Q: The target is the Gp37 protein from Oceanospirillaceae, possibly just one domain of it: MFQLTDNYLVAEDHLVQALEAVSGLRKVYRSCDLAEMKERGQVTPAAHVIYAGDAVPETSQGGLQGNVTQTWMIVIAVSLRDANKSGPLLASVIHAMAGLHCELGNFVRKNAPSRPGFSNGFGYYPLAYQIKFKTKGARP
The starting design is a 73-residue minibinder: SPLERLEALIEERIDRAPDGFKQYMARVVLRARFESLLESGLGRGSSARDRRAVERIQRRFDAVDAQFERNRR

Folding the sequences together gives this model.
């Protein structure tokens, strides 16, 4: 049984730390950075770590334990002037993420539901990861 | 309902996005949210309201994808 920590979003720190070890990335951005970011001021190559919310299956909702699935998006941003670097960078990121775990559990790669995007000379490549864990209520 | 709240976020963050970058990121995030809710079983139950919400959201993302593909060229 995985323990819920005091920080429900602790997975973000583990994702950021793993991505900061990838030598091809100049910057790792967090969800809170998006609101203030200007696309043309973006440092690339970059990874954007974005929380996409949680889900709780109804079949588990009867007791002291809640089963939770959190979804995290990793969006890789590259300048299209360096388009030949995107494939090797994606491979490095996928490799760095393989087998990653934290105190909540293991990160599992899922199919990204969105296609790559292109905007203002940047390419964006989405990767999706999920982590599943159990929570405990506060009842004595 | 979580599906109706997601519809509201789609309108606010995708339809009213201030630029293409923020629109793309919102689409990535909210589509992942939708898929996670479907995996949890939401929209497969007896509620016709939830099933209709799933259909509306799916049509929204299908329309967004079609517009995006036309604009990529």
């Amino acid at each position: 049984m995985f323990q819920l920590t005091d920080n429900y979003l602790v997975a973000e720190d583990h994702l950021v730390q793993a991505l900061e070890a990838v030598s091809g990335l100049r910057k790792v951005y967090r969800s809170c950075d998006l609101a203030e970011m200007k696309e043309r001021g973006q440092v690339t190559p970059a990874a954007h770590v974005i929380y996409a919310g949680d889900a709780v299956p109804e079949t588990s909702q009867g007791g002291l334990q809640g089963n939770v699935t959190q979804t995290w998006m990793i969006v890789i941003a590259v300048s299209l002037r360096d388009a030949n670097k995107s494939g090797p960078l994606l491979a490095s990121v996928i490799h760095a993420m393989a087998g990653l775990h934290c105190e909540l559990g293991n990160f599992v790669r899922k199919n990204a539901p969105s296609r790559p995007g292109f905007s203002n000379g940047f390419g964006y490549y989405p990767l999706a990861y999920q982590i599943k864990f159990k929570t405990k209520g506060a009842r004595p | 309902s979580p599906l109706e709240r997601l519809e509201a976020l789609i309108e606010e963050r995708i339809d009213r996005a201030p630029d293409g970058f923020k629109q793309y990121m919102a689409r990535v995030v909210l589509r992942a949210r939708f898929e996670s809710l479907l995996e949890s079983g939401l929209g497969r139950g007896s509620s016709a309201r939830d099933r209709r919400a799933v259909e509306r959201i799916q049509r929204r993302f299908d329309a967004v994808d079609a517009q995006f593909e036309r604009n990529r060229r």
Where do they meet?

A: The binder's second helix lies across target strands bearing Ile50, Met73, Val75 and Tyr124, with target Leu34, Met37 and Glu39 near its first turn. Its third helix meets the target stretch from Pro113 to Phe118. Structures and outcomes here are all computed, so each verdict is a prediction with no assay behind it.

Q: The first trial combines E35S, S36F and L37M. Does predicted binding drop?

A: No, it holds steady, and the starting design remains the template, the best so far. Phe36 gains contact with target Gly53 through Ala55 and Thr71, while Ser35 only grazes target Pro113 and Met37 has no steady partner. Gains and losses may cancel.

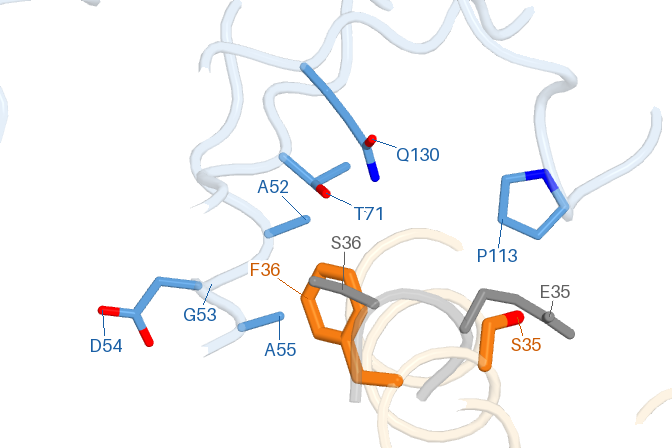
S36F and E35S near target Ala55, Thr71 and Pro113, with old side chains gray, new ones orange and target residues blue. Dashes in these pictures mark polar contacts in a single prediction; some don't hold up in repeat predictions, and the text doesn't count them.

Q: Is the K22R variant predicted to bind less well than the template?

A: No, about as well, so the template stays. Lys22 rests against target Ala35 and hydrogen-bonds to the backbone of Met37. Arginine keeps the charge and bonds to the target backbone at Leu34, Ala35 and Met37, without evident benefit.

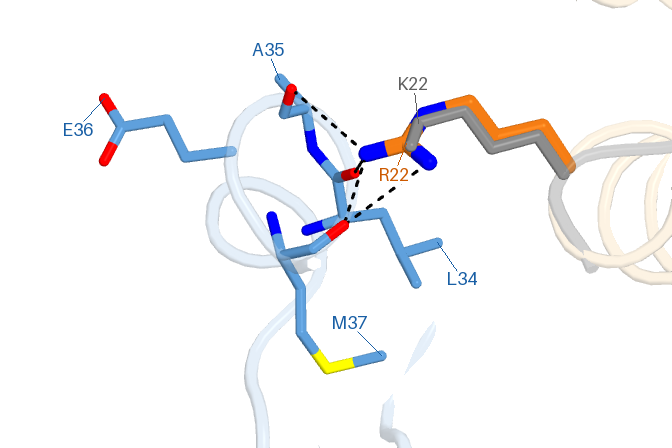
K22R beside target Leu34, Ala35 and Met37.

Q: Would V28F, A32L and E69D together be a gain or a loss for modelled binding?

A: A large loss, with no reliable placement of the binder. Val28 and Ala32 both lie against target Met73, so enlarging them may crowd it. Aspartate also shortens the side chain that forms a salt bridge with target Arg115. The effects cannot be separated.

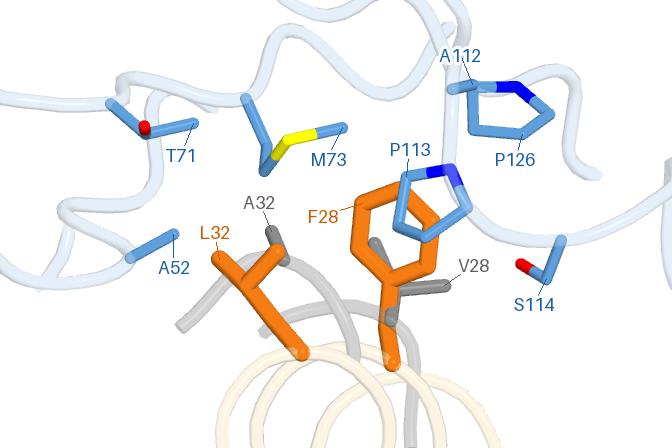
V28F and A32L around target Met73.

Q: Is E69Y alone a predicted improvement or regression?

A: Neither; it performs on par and is not kept. Tyrosine trades the salt bridge for packing against target Arg115 and a hydrogen bond to the Pro116 backbone, so the charge pair seems replaceable.

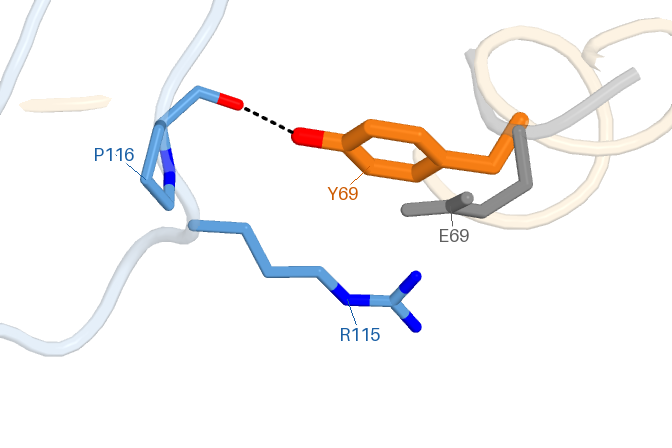
E69Y next to target Arg115 and Pro116.

Q: Take A32V, R33N and F68L. Does computed binding fall?

A: No, it climbs, and this becomes the template. Ala32 reached only target Met73, whereas valine also meets Ala52, Thr71 and Pro113, plausibly filling spare room. Asn33 gives up arginine's bond to the target Asp54 backbone. Position 68 swaps contact with target Gly117 for a backbone-to-backbone hydrogen bond with Phe118. No single mutation can claim the credit.

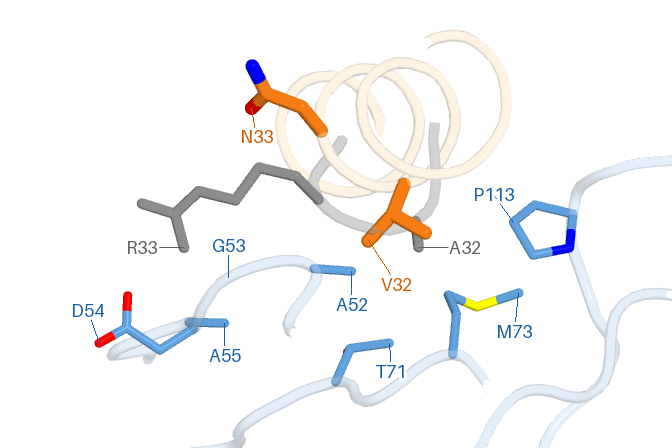
A32V and R33N with target Ala52, Asp54, Thr71, Met73 and Pro113.

Q: Does G45R weaken predicted binding against this new template?

A: No, it does about as well and is set aside. Neither glycine nor arginine at this binder loop position makes lasting contact with the target.

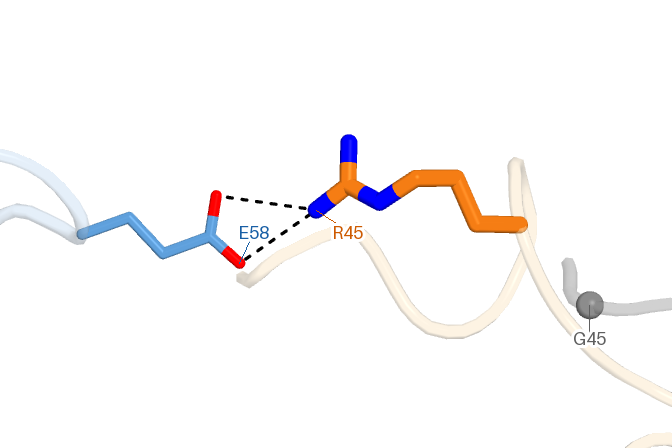
G45R with target Glu58.

Q: Would D19R be a gain or a loss in the prediction?

A: A large loss. Asp19, in the loop before the binder's second helix, sits near the like-charged target Glu39, yet arginine finds no stable partner. Binder Lys22 also loses target Ala35 and Met37. Aspartate may help position the start of the helix, as it often does in proteins.

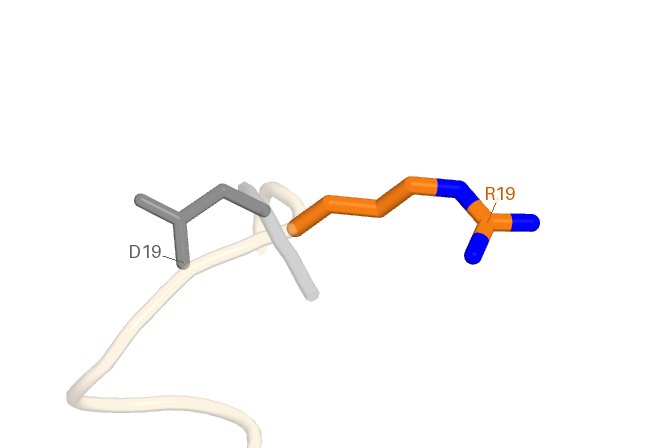
D19R, with the old binder laid onto the new pose and no target residue close enough to draw.

Q: Are D19A, K22H and R72W an improvement or a regression in modelled binding?

A: A regression. Ala19 merely brushes target Ser119, and His22 exchanges lysine's contacts for a bond to the target Leu34 backbone. Trp72 adds target Pro116 to its Phe118 contact, but binder Asn71 loses its bond to the Phe118 backbone. Any of these could contribute.

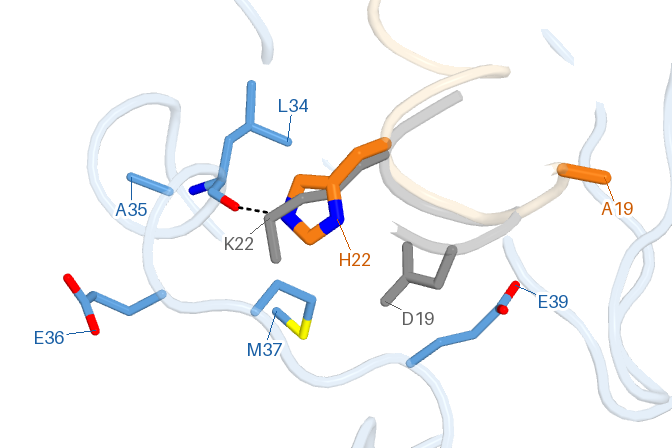
K22H and D19A near target Leu34, Ala35, Met37 and Glu39.

Q: Consider R27E, R31D and N71E. Does predicted binding drop?

A: Yes, sharply, and the binder's position becomes uncertain. In the template, Arg27 hydrogen-bonds to target Ser114, Arg31 leans on Pro113, and Asn71 bonds to the Phe118 backbone. Acids may be poor partners for this stretch, particularly its backbone carbonyls.

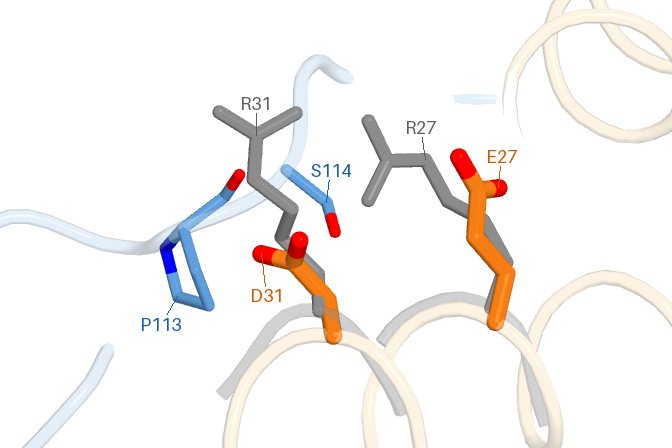
R27E and R31D by target Pro113 and Ser114.

Q: With V32I, E69V and R72W, is the binder expected to bind less well?

A: Yes, much less well. Ile32 touches the same target residues as valine. Val69 meets target Arg115, where glutamate had come to skim only Phe118, and Trp72 spreads onto target Pro116 and Tyr125. As in the earlier Trp72 variant, binder Arg27 slips off target Ser114 and Asn71 loses its Phe118 bond. Added bulk may be shifting the fit, though the culprit is unclear.

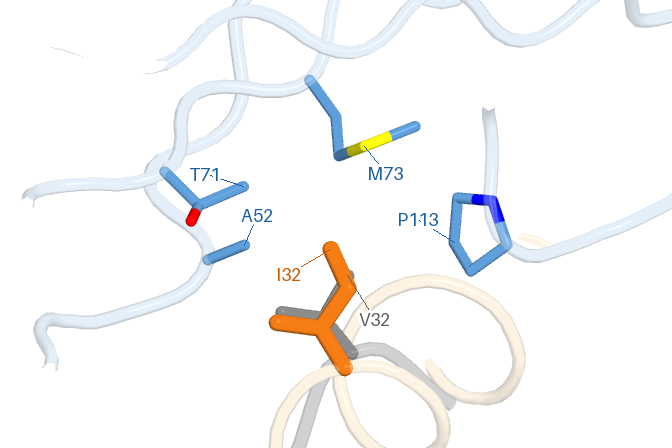
V32I among target Ala52, Thr71, Met73 and Pro113.

Q: Would F21Y, Y24Q and L68R be a computed gain or loss?

A: A large loss, leaving no trustworthy arrangement of the pair. Phe21 nestles among target Leu34, Met37, Glu39, His48 and Tyr124, while Tyr24 covers Val75, Pro116, Gly117 and Tyr124. Making both more polar probably disrupts this largely hydrophobic patch, though the new charge at 68, by target Phe118, may also matter.

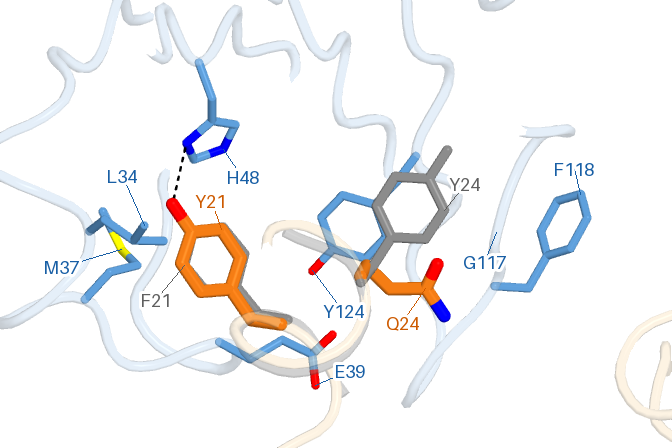
F21Y and Y24Q with target Leu34, Met37, His48, Gly117 and Tyr124.

Q: Do K22R, R27N and V54I improve or set back predicted binding?

A: They set it back. Arg22 still bonds to the target backbone, and binder position 54 stays out of contact. The shorter Asn27 loses arginine's hydrogen bond to target Ser114, and binder Val32 leaves target Ala52. Since K22R was neutral earlier, R27N is a reasonable but unproven suspect.

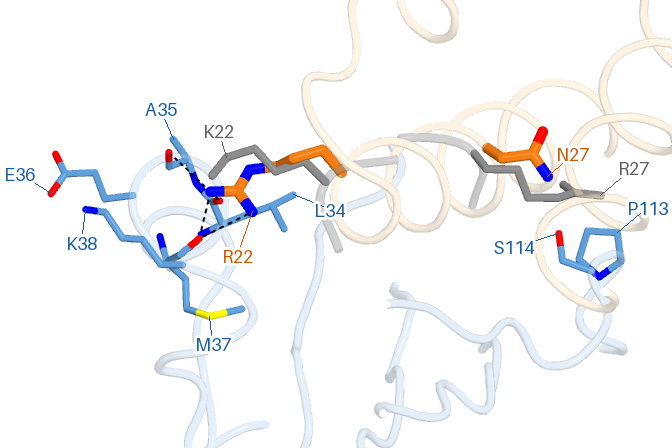
K22R and R27N near target Leu34, Met37 and Ser114.

Q: Now D19Y. Does modelled binding decline?

A: Yes, steeply. Tyrosine reaches the target Phe118 backbone, but binder Asn71 loses its own bond there, while Lys22 and Arg27 come off target Ala35 and Ser114. The new bond seems to come at the expense of the existing fit.

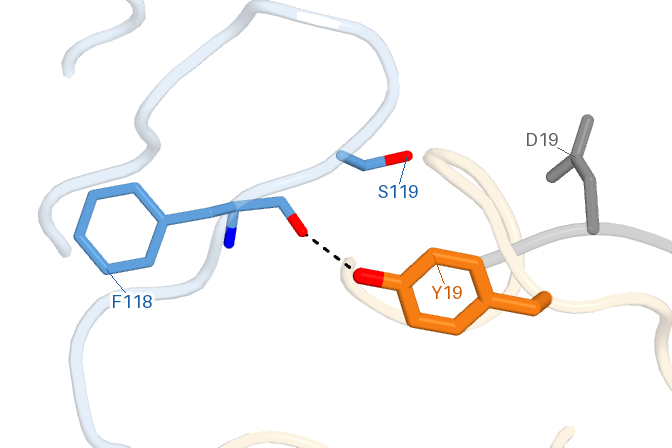
D19Y by target Phe118 and Ser119, with the old binder laid onto the new pose.

Q: Is V28Q predicted to bind less well than the template?

A: Yes, less well. Glutamine keeps valine's contact with target Met73, adds Pro113 and hydrogen-bonds to Ser114. However, binder Val32 loses Met73, and Arg27 and Asn71 lose their holds on Ser114 and Phe118. A compact nonpolar side chain seems to suit this spot better.

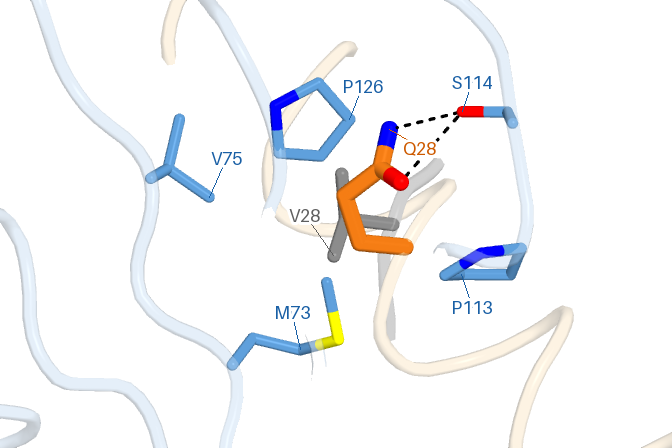
V28Q beside target Met73, Pro113 and Ser114.

Q: Would Y24R be a gain or a loss for expected binding?

A: A large loss, with no dependable docking. Tyr24 lies against target Val75, Pro116, Gly117 and Tyr124 and bonds to the Arg115 backbone. A flexible, charged arginine probably cannot replace that ring. Here the mutation stands alone, so the position clearly matters to the prediction.

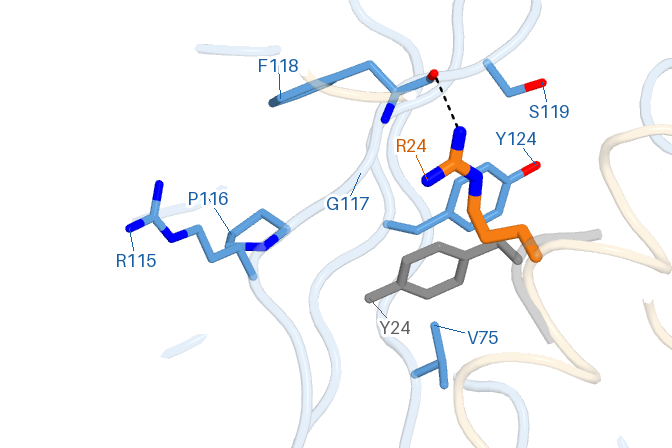
Y24R amid target Val75, Arg115, Pro116, Gly117 and Tyr124.

Q: In predicted binding, is R31Q an improvement or a regression?

A: An improvement, and it becomes the template. The smaller, neutral glutamine rests on target Pro113 as arginine did. Binder Asp19 now touches target Glu39 and bonds to its backbone, while Arg27 and Val32 lose packing against target Ser114 and Met73. The binder may settle differently, but local contacts don't explain the gain.

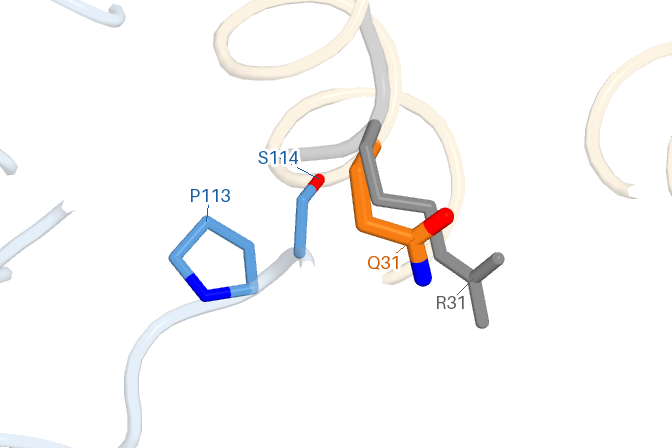
R31Q by target Pro113 and Ser114.

Q: Judge A8R against that template. Does computed binding drop?

A: No, it stays level, and the mutation is not kept. Position 8, in the binder's first helix, has no steady target contact either way. Binder Met25 loses target Ile50 at no apparent cost.

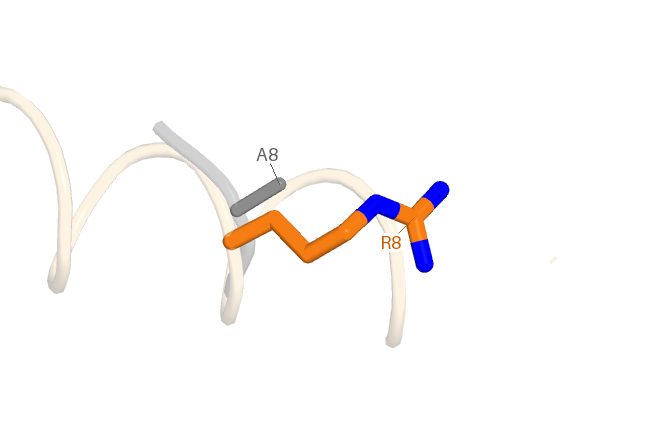
A8R, with no target residue near enough to draw.

Q: Do D19S, S36N and A48P make predicted binding weaker?

A: Yes, far weaker. Ser19 loses aspartate's bond to the target Glu39 backbone, and binder Phe21 and Lys22 lose theirs to Glu39 and Met37. Asn36 settles against target Ala55, which serine only skimmed. Pro48 makes no steady contact but could affect the binder's third helix, so blame remains uncertain.

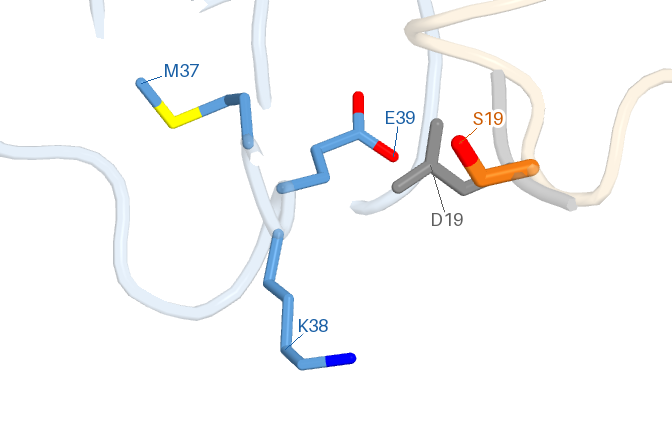
D19S near target Met37, Lys38 and Glu39.

Q: Would D19L, F21M and R72A be a modelled gain or loss?

A: A loss. Leu19 lets go of target Glu39. Met21 keeps most of phenylalanine's neighbours but loses target His48 and the bond to Glu39. Ala72 still touches target Phe118, although binder Leu68 loses its backbone bond there. Both helices seem less well seated.

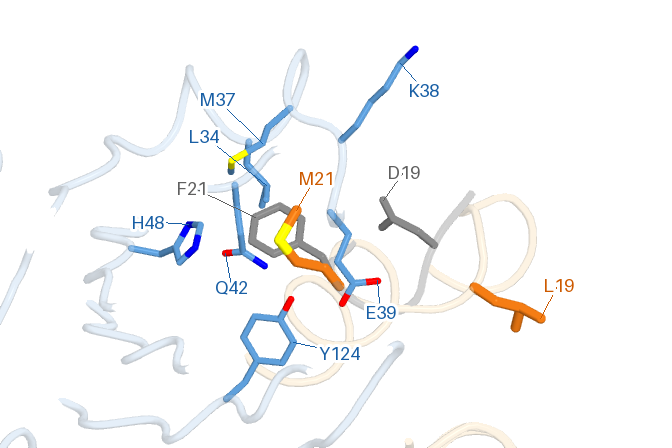
F21M and D19L with target Leu34, Met37, Glu39, His48 and Tyr124.

Q: Which design comes out best overall?

A: The one carrying R31Q, A32V, R33N and F68L. Its modelled interface is confident, and it is predicted to bind far better than the start: SPLERLEALIEERIDRAPDGFKQYMARVVLQVNFESLLESGLGRGSSARDRRAVERIQRRFDAVDAQLERNRR

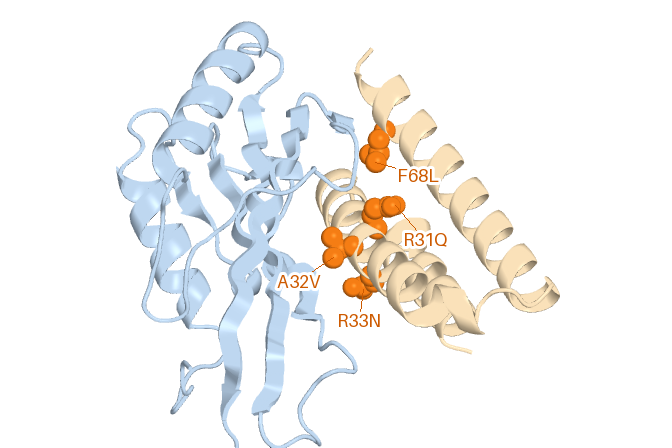
The final complex, with the target pale blue, the binder pale orange and side chains that differ from the start as orange spheres.

Q: What does this target want from a binder?

A: The predictions favor a hydrophobic face on the second helix, with Phe21, Tyr24 and Met25 gathered around target Tyr124. Of these, only Tyr24 is tested alone. Further along, they favor compact valines at 28 and 32 near target Met73 and Ala52, and glutamine over arginine at 31 against Pro113.

At the edges, they favor Asp19 by target Glu39 despite the like charge, since every variant replacing it fares worse, and lysine or arginine at 22 to bond with the target backbone. Leu68, Asn71 and Arg72 hold target Phe118, while position 69 tolerates tyrosine.

They argue against polar replacements at 24 and 28 and, less certainly because those mutations come in groups, against extra bulk at 28, 32 and 72 or acids facing target Pro113 through Phe118. New contacts alone are no promise of better predicted binding, especially when neighbouring ones are lost.